Engineer: The target is collagen alpha 3(VI) chain from Fasciola, possibly just one domain of it: MHLFGPFSIFTAILLAMVPMRGESFDICQLRIDSGPCLAIRPSWAWDNRRKRCVQFRYGGCGGNPNRFPTKLACELACLYRVPAYEV

The starting minibinder is: NSDEEVERQKQKIRRYIIKELKEQVKGKDEDSAIEIIKGQIKAFDIVAKRFLKAIKKRLGKSEKGKKEKKKEIKKIEIIRNILVDAAEEVLKNV

Where does it sit?

Analyst: Its three helices cover a hydrophobic patch around the target's Phe68, Leu72, Leu76 and Tyr80, and reach flanking loops near Glu23 and Tyr85. All structures and binding effects here are computed estimates, untested by experiment.

Engineer: Take glutamate in place of the binder's Ser32 and alanine in place of Phe51. Is that neutral for binding?

Analyst: No, it's predicted to be beneficial, and this variant becomes the incumbent, the design that later replacements build on. In helix 2, Phe51 packs against the target's Ile27, Phe68 and Ala77, whereas alanine only grazes Ile27. Position 32 makes no lasting contact either way. Less bulk may let the helix settle better, but neither replacement is isolated.

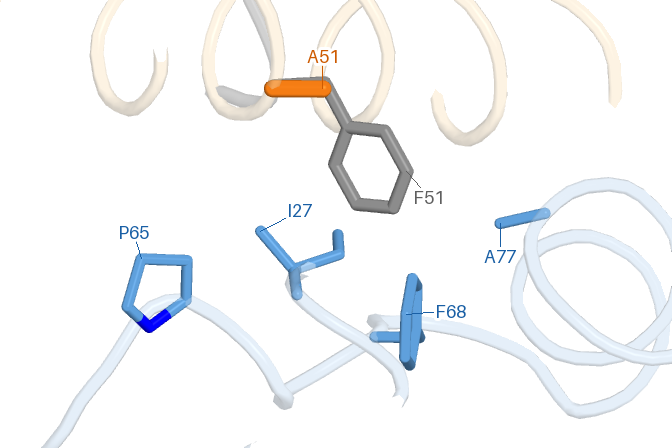
Alanine in place of Phe51 near the target's Ile27, Phe68 and Ala77, with the old side chain gray, the new one orange and target residues blue. The close-ups each come from a single predicted structure, whose polar contacts are dashed; a bond that most other predictions lack is treated as absent in the text.

Engineer: Up, down or flat: binding with glycine in place of Gln40 and lysine in place of Leu59?

Analyst: Sharply down in the prediction, with no reliable pose. Gln40 hydrogen-bonds to the target's Thr70 and rests against Leu72, while Leu59 touches the target's Glu23. Glycine has no side chain for that bond and tends to loosen helices, though either replacement could be responsible.

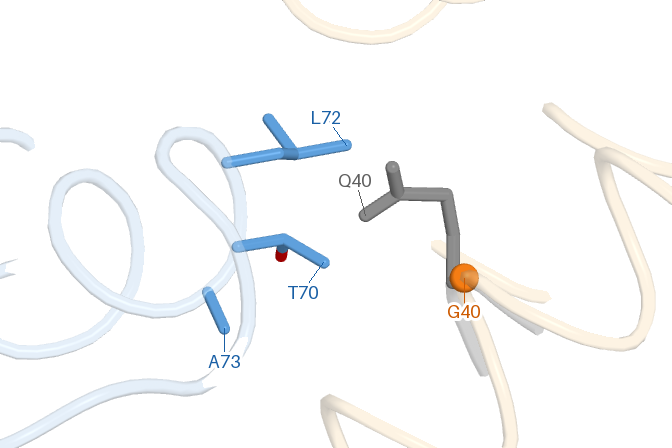
Glycine in place of Gln40, overlaid on the earlier pose beside the target's Thr70 and Leu72.

Engineer: Does valine in place of Ala43, with isoleucine in place of Lys64, leave binding unchanged?

Analyst: No, predicted binding falls steeply, and the model cannot place the binder confidently. Ala43 in helix 2 lies against the target's Pro69, where branched valine may not fit. Lys64 in helix 3 contacts the target's Glu23, so losing its charge could also matter.

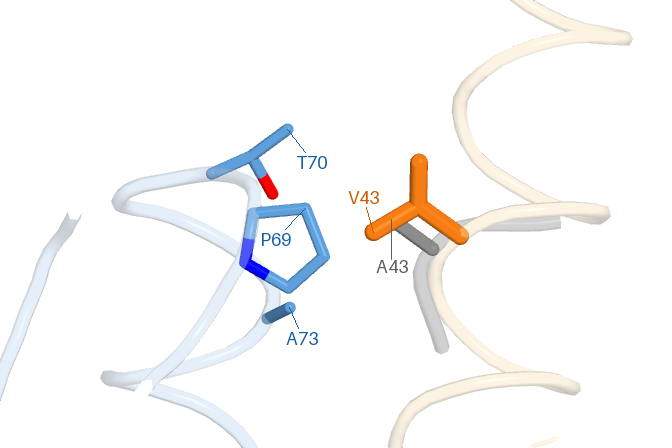
Valine in place of Ala43, overlaid on the earlier pose near the target's Pro69, Thr70 and Ala73.

Engineer: Is alanine in place of Val6, with methionine in place of Ile13, a neutral change?

Analyst: No, it's predicted to be detrimental. Along helix 1, Ala6 keeps valine's contact with the target's Glu86 and adds Tyr85, while Met13 keeps Tyr80 and adds Leu76. The binder's Lys10 also gains a salt bridge to Glu86. These added contacts don't explain the decline.

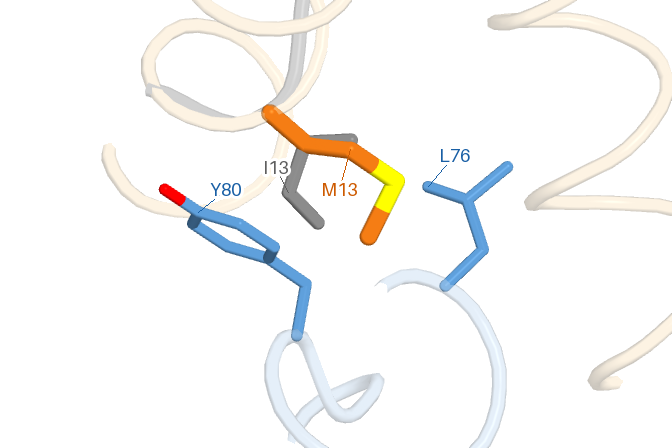
Methionine in place of Ile13, beside the target's Leu76 and Tyr80.

Engineer: Up, down or flat with only threonine in place of Gln40?

Analyst: Far down, by the prediction, and no dependable pose emerges. Threonine can hydrogen-bond, but it is shorter and branches near the backbone. It probably lacks the reach that lets glutamine bond to the target's Thr70 while covering Leu72.

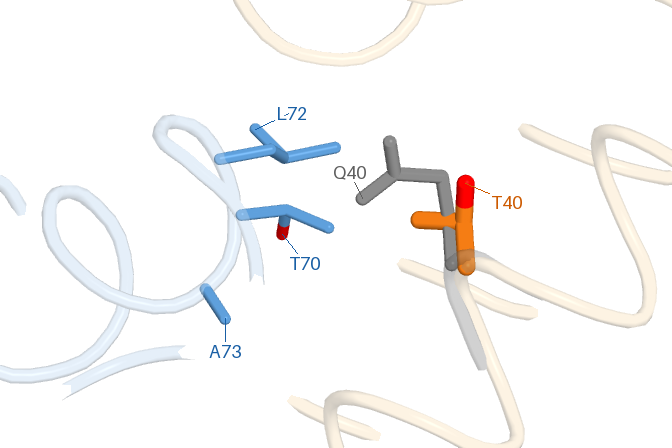
Threonine in place of Gln40, overlaid on the earlier pose near the target's Thr70 and Leu72.

Engineer: Do alanines in place of Arg58 and Lys64, plus lysine in place of Glu72, leave binding unchanged?

Analyst: No, modeled binding drops heavily. The alanines retain contact with the target's Phe25 and Glu23 respectively, and Lys72 gains a hydrogen bond to Phe25's backbone. Elsewhere, the binder's Val6 loses the target's Glu86, and Ile79 loses Val82. With contacts both gained and lost, the cause is unclear.

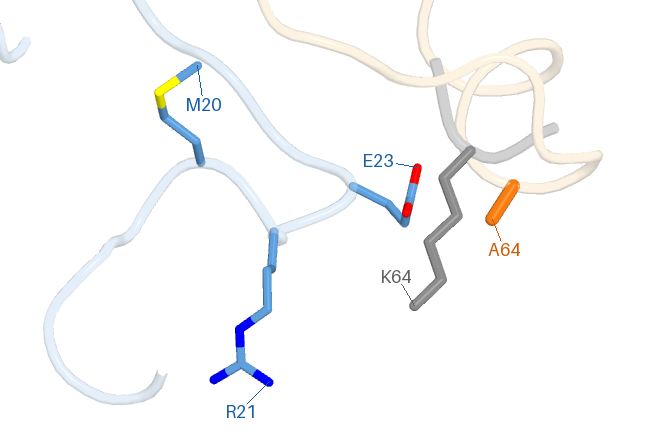
Alanine in place of Lys64, near the target's Met20, Arg21 and Glu23.

Engineer: Consider tryptophan in place of Arg50, glutamine in place of Arg58 and aspartate in place of Glu68. Neutral?

Analyst: No, it's predicted to be very detrimental, leaving the pose uncertain. Arg50 in helix 2 leans on the target's Pro65 and hydrogen-bonds to Arg67's backbone, an arrangement rigid tryptophan may not reproduce. The binder's Arg58 and Glu68 touch the target's Phe25 and Ser24, so shortening them might contribute.

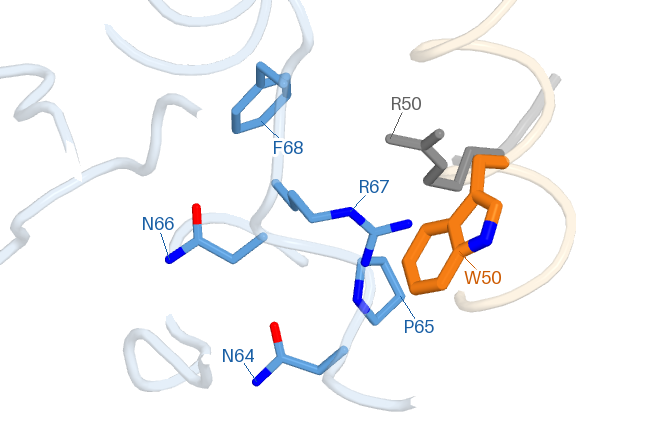
Tryptophan in place of Arg50, overlaid on the earlier pose near the target's Pro65, Arg67 and Phe68.

Engineer: Up, down or flat with isoleucine in place of Gln40 and glutamate in place of Arg50?

Analyst: Steeply down in the model, without a trustworthy pose. Isoleucine cannot make glutamine's hydrogen bond to the target's Thr70, and glutamate cannot donate arginine's to the backbone of the target's Arg67. Either loss might suffice.

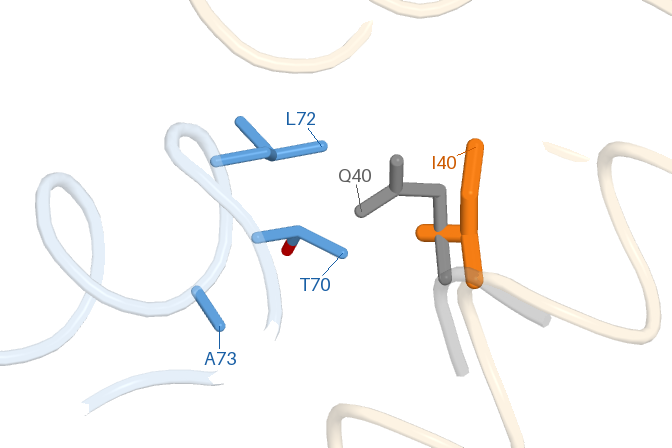
Isoleucine in place of Gln40, overlaid on the earlier pose beside the target's Thr70 and Leu72.

Engineer: Does methionine in place of Leu21 leave binding unchanged?

Analyst: No, predicted binding goes down. Leu21 in helix 1 just brushes the target's Leu72, and methionine makes no lasting contact. Farther off, the binder's Val6 loses the target's Glu86 and Lys64 loses Glu23, although Gln9 gains a bond to Arg81's backbone. Leucine may help position the helices.

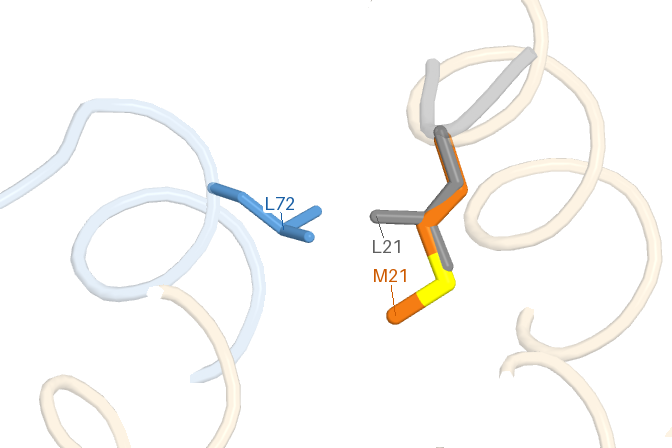
Methionine in place of Leu21, near the target's Leu72.

Engineer: Is arginine in place of Lys12, with glutamate in place of Arg50, neutral?

Analyst: No, it's predicted to be strongly detrimental, and the binder's placement becomes unreliable. Lys12 only skims the target's Tyr80, and arginine preserves its charge, so I suspect Glu50, though it isn't isolated. Arg50's backbone hydrogen bond may matter more than its repulsion from the target's Arg67.

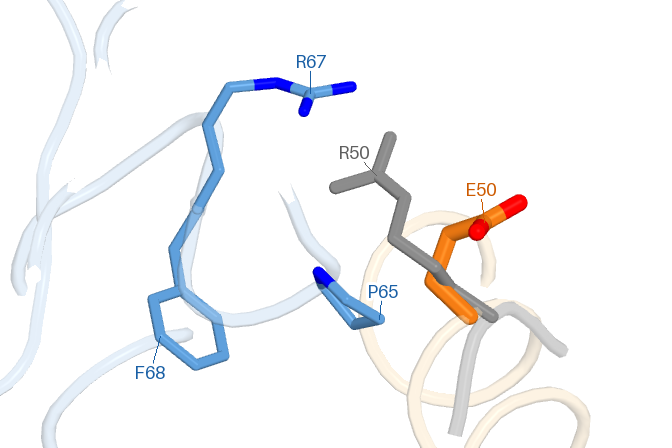
Glutamate in place of Arg50, overlaid on the earlier pose near the target's Pro65 and Arg67.

Engineer: Now tryptophan in place of Ser2, glutamate in place of Val6 and histidine in place of Lys64. Up, down or flat?

Analyst: Down, as modeled. Trp2 adds the target's Val87 to serine's contact with Tyr85, and His64 adds Gly22 and a hydrogen bond to Glu23's backbone. But Glu6 gives up the target's Glu86 and merely grazes Val82, while the binder's Lys74 loses Val87. Placing an acid near Glu86 could be the cost.

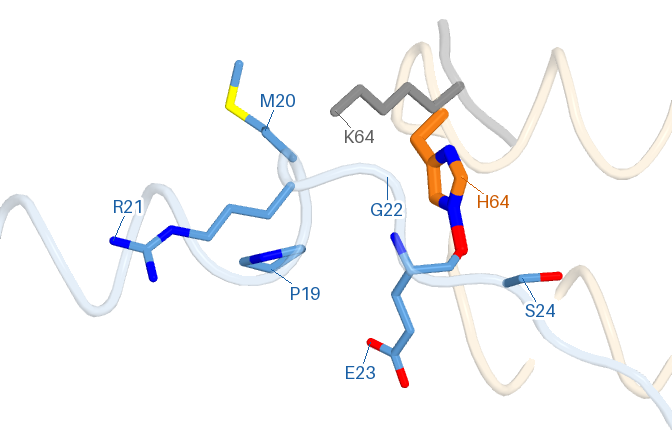
Histidine in place of Lys64, beside the target's Gly22, Glu23 and Ser24.

Engineer: Do alanines in place of Glu5 and Lys64, with arginine in place of Lys74, leave binding unchanged?

Analyst: No, predicted binding goes up, making this the incumbent. Ala5 drops a faint contact with the target's Tyr85, Ala64 still touches Glu23, and position 74 switches from Val87 to Tyr85. In helix 1, Val6 moves from the target's Glu86 to Pro83, Gln9 bonds to Arg81's backbone and Lys12 settles against Tyr80. That seating may help, but no single replacement earns the credit.

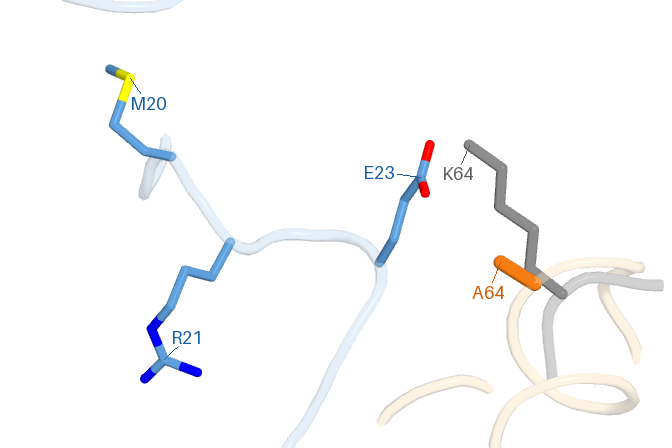
Alanine in place of Lys64, with the target's Met20, Arg21 and Glu23.

Engineer: Are glutamates in place of Tyr16 and Ala54, with lysine in place of Leu59, neutral?

Analyst: No, the predicted harm is large, and no convincing pose remains. Tyr16 packs against the target's Leu72 and Tyr80 and hydrogen-bonds to Glu75, which glutamate would likely repel. Ala54 touches the target's Phe25 and Pro65, and Leu59 its Glu23 and Ser24, so each replacement puts charge into an existing contact.

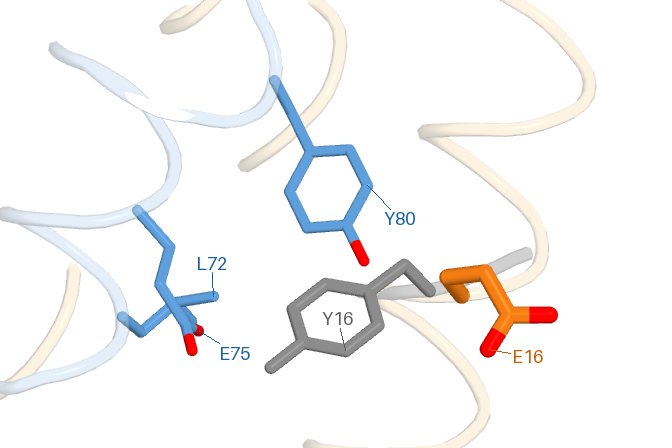
Glutamate in place of Tyr16, overlaid on the earlier pose beside the target's Leu72, Glu75 and Tyr80.

Engineer: Up, down or flat with tryptophan in place of Tyr16 and glutamines in place of Glu68 and Lys75?

Analyst: Far down in the prediction, with the pose in doubt. Tryptophan stays aromatic but is bulkier and lacks the hydroxyl suited to the target's Glu75. In helix 3, Glu68 and Lys75 touch the target's Ser24 and Ala84, and both lose their charges, so the cause stays open.

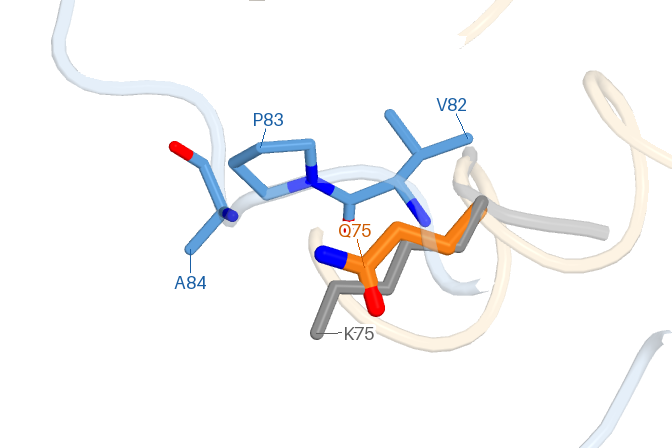
Glutamine in place of Lys75, overlaid on the earlier pose near the target's Val82, Pro83 and Ala84.

Engineer: Does leucine in place of Ile17 leave binding unchanged?

Analyst: No, computed binding goes down. Leucine keeps the contact with the target's Leu76 and adds Leu72, but the binder's Lys12 loses the target's Tyr80 and Arg50 loses Pro65. Moving the branch point may shift how the helices sit.

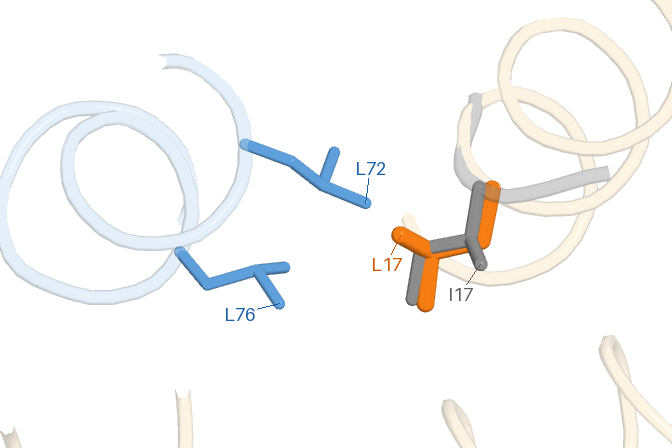
Leucine in place of Ile17, beside the target's Leu72 and Leu76.

Engineer: Is phenylalanine in place of Ala43 neutral?

Analyst: No, it's predicted to be severely detrimental by itself, and the model finds no secure pose. Alanine fits against the target's Pro69, where a ring probably has no room. Crowding would also fit the earlier valine variant.

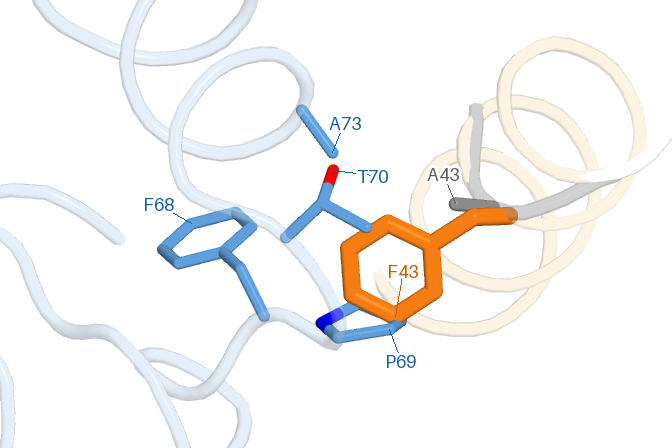
Phenylalanine in place of Ala43, overlaid on the earlier pose near the target's Phe68, Pro69 and Thr70.

Engineer: Take glutamate in place of Lys10, valine in place of Ile55 and tyrosine in place of Ala64. Up, down or flat?

Analyst: Sharply down, as predicted. Glu10 newly grazes the target's Val82 and Tyr85, Val55 loses a light touch on Phe25, and Tyr64 trades packing on Glu23 for Gly22 and a bond to Glu23's backbone. More telling, perhaps, the binder's Phe44 loses the target's Leu76, and Glu20 comes close to the like-charged Glu75.

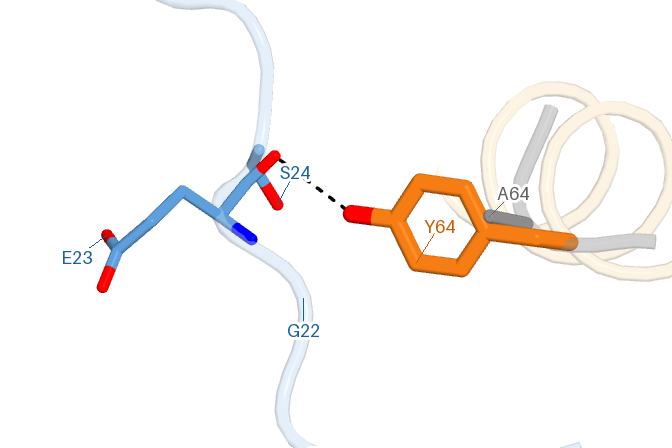
Tyrosine in place of Ala64, beside the target's Gly22, Glu23 and Ser24.

Engineer: Does asparagine in place of Ala54 leave binding unchanged?

Analyst: No, predicted binding goes up, and this becomes the incumbent. Alanine touches the target's Phe25 and Pro65; asparagine keeps Pro65, adds Ile27 and hydrogen-bonds to Asp26. Phe25 leaves the binder's Arg58 and meets Phe44 and Val47, while the binder's Arg50 and Glu68 lose some packing. A neutral hydrogen-bond donor plausibly suits this acidic loop, letting it tuck Phe25 into the interface.

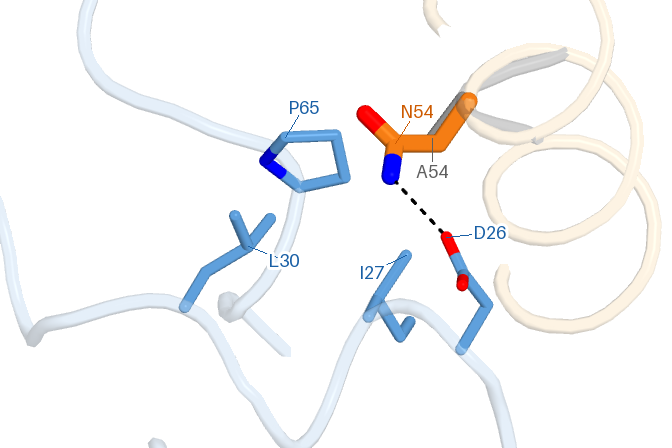
Asparagine in place of Ala54, with the old binder overlaid on the new pose near the target's Asp26, Ile27 and Pro65.

Engineer: Which design is best overall?

Analyst: That last variant, which carries Ala5, Glu32, Ala51, Asn54, Ala64 and Arg74. It is predicted to bind far better than the start, with a confidently modeled interface: NSDEAVERQKQKIRRYIIKELKEQVKGKDEDEAIEIIKGQIKAFDIVAKRALKNIKKRLGKSEAGKKEKKKEIRKIEIIRNILVDAAEEVLKNV

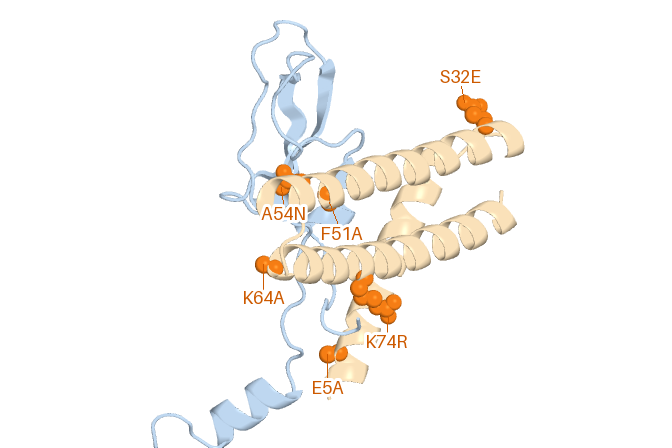
The whole final complex, with the target pale blue, the binder pale orange and side chains that differ from the start as orange spheres.

Engineer: What does this target want from a binder?

Analyst: The predictions favor a hydrophobic center, with the binder's Ile17, Phe44, Ile79 and Leu83 around the target's Leu76, Val47 against Phe68, and Ile13 against Tyr80. Around it they favor well-placed hydrogen bonds from the binder to the target: Tyr16 to Glu75, Gln40 to Thr70, Arg50 to Arg67's backbone and Asn54 to Asp26. In the final model, the binder's Arg58, Lys71, Lys75 and Arg74 also form salt bridges with the target's acidic loops.

On the binder, they favor alanine at 43 and, less certainly, at 51. They discourage shortening Gln40, enlarging Ala43, and even the conservative replacements of Ile17 and Leu21. Replacing Tyr16 or Arg50 also looks costly, though that evidence comes only from combined replacements. Extra contacts alone are a poor guide, since several variants gain them and still fall in predicted binding.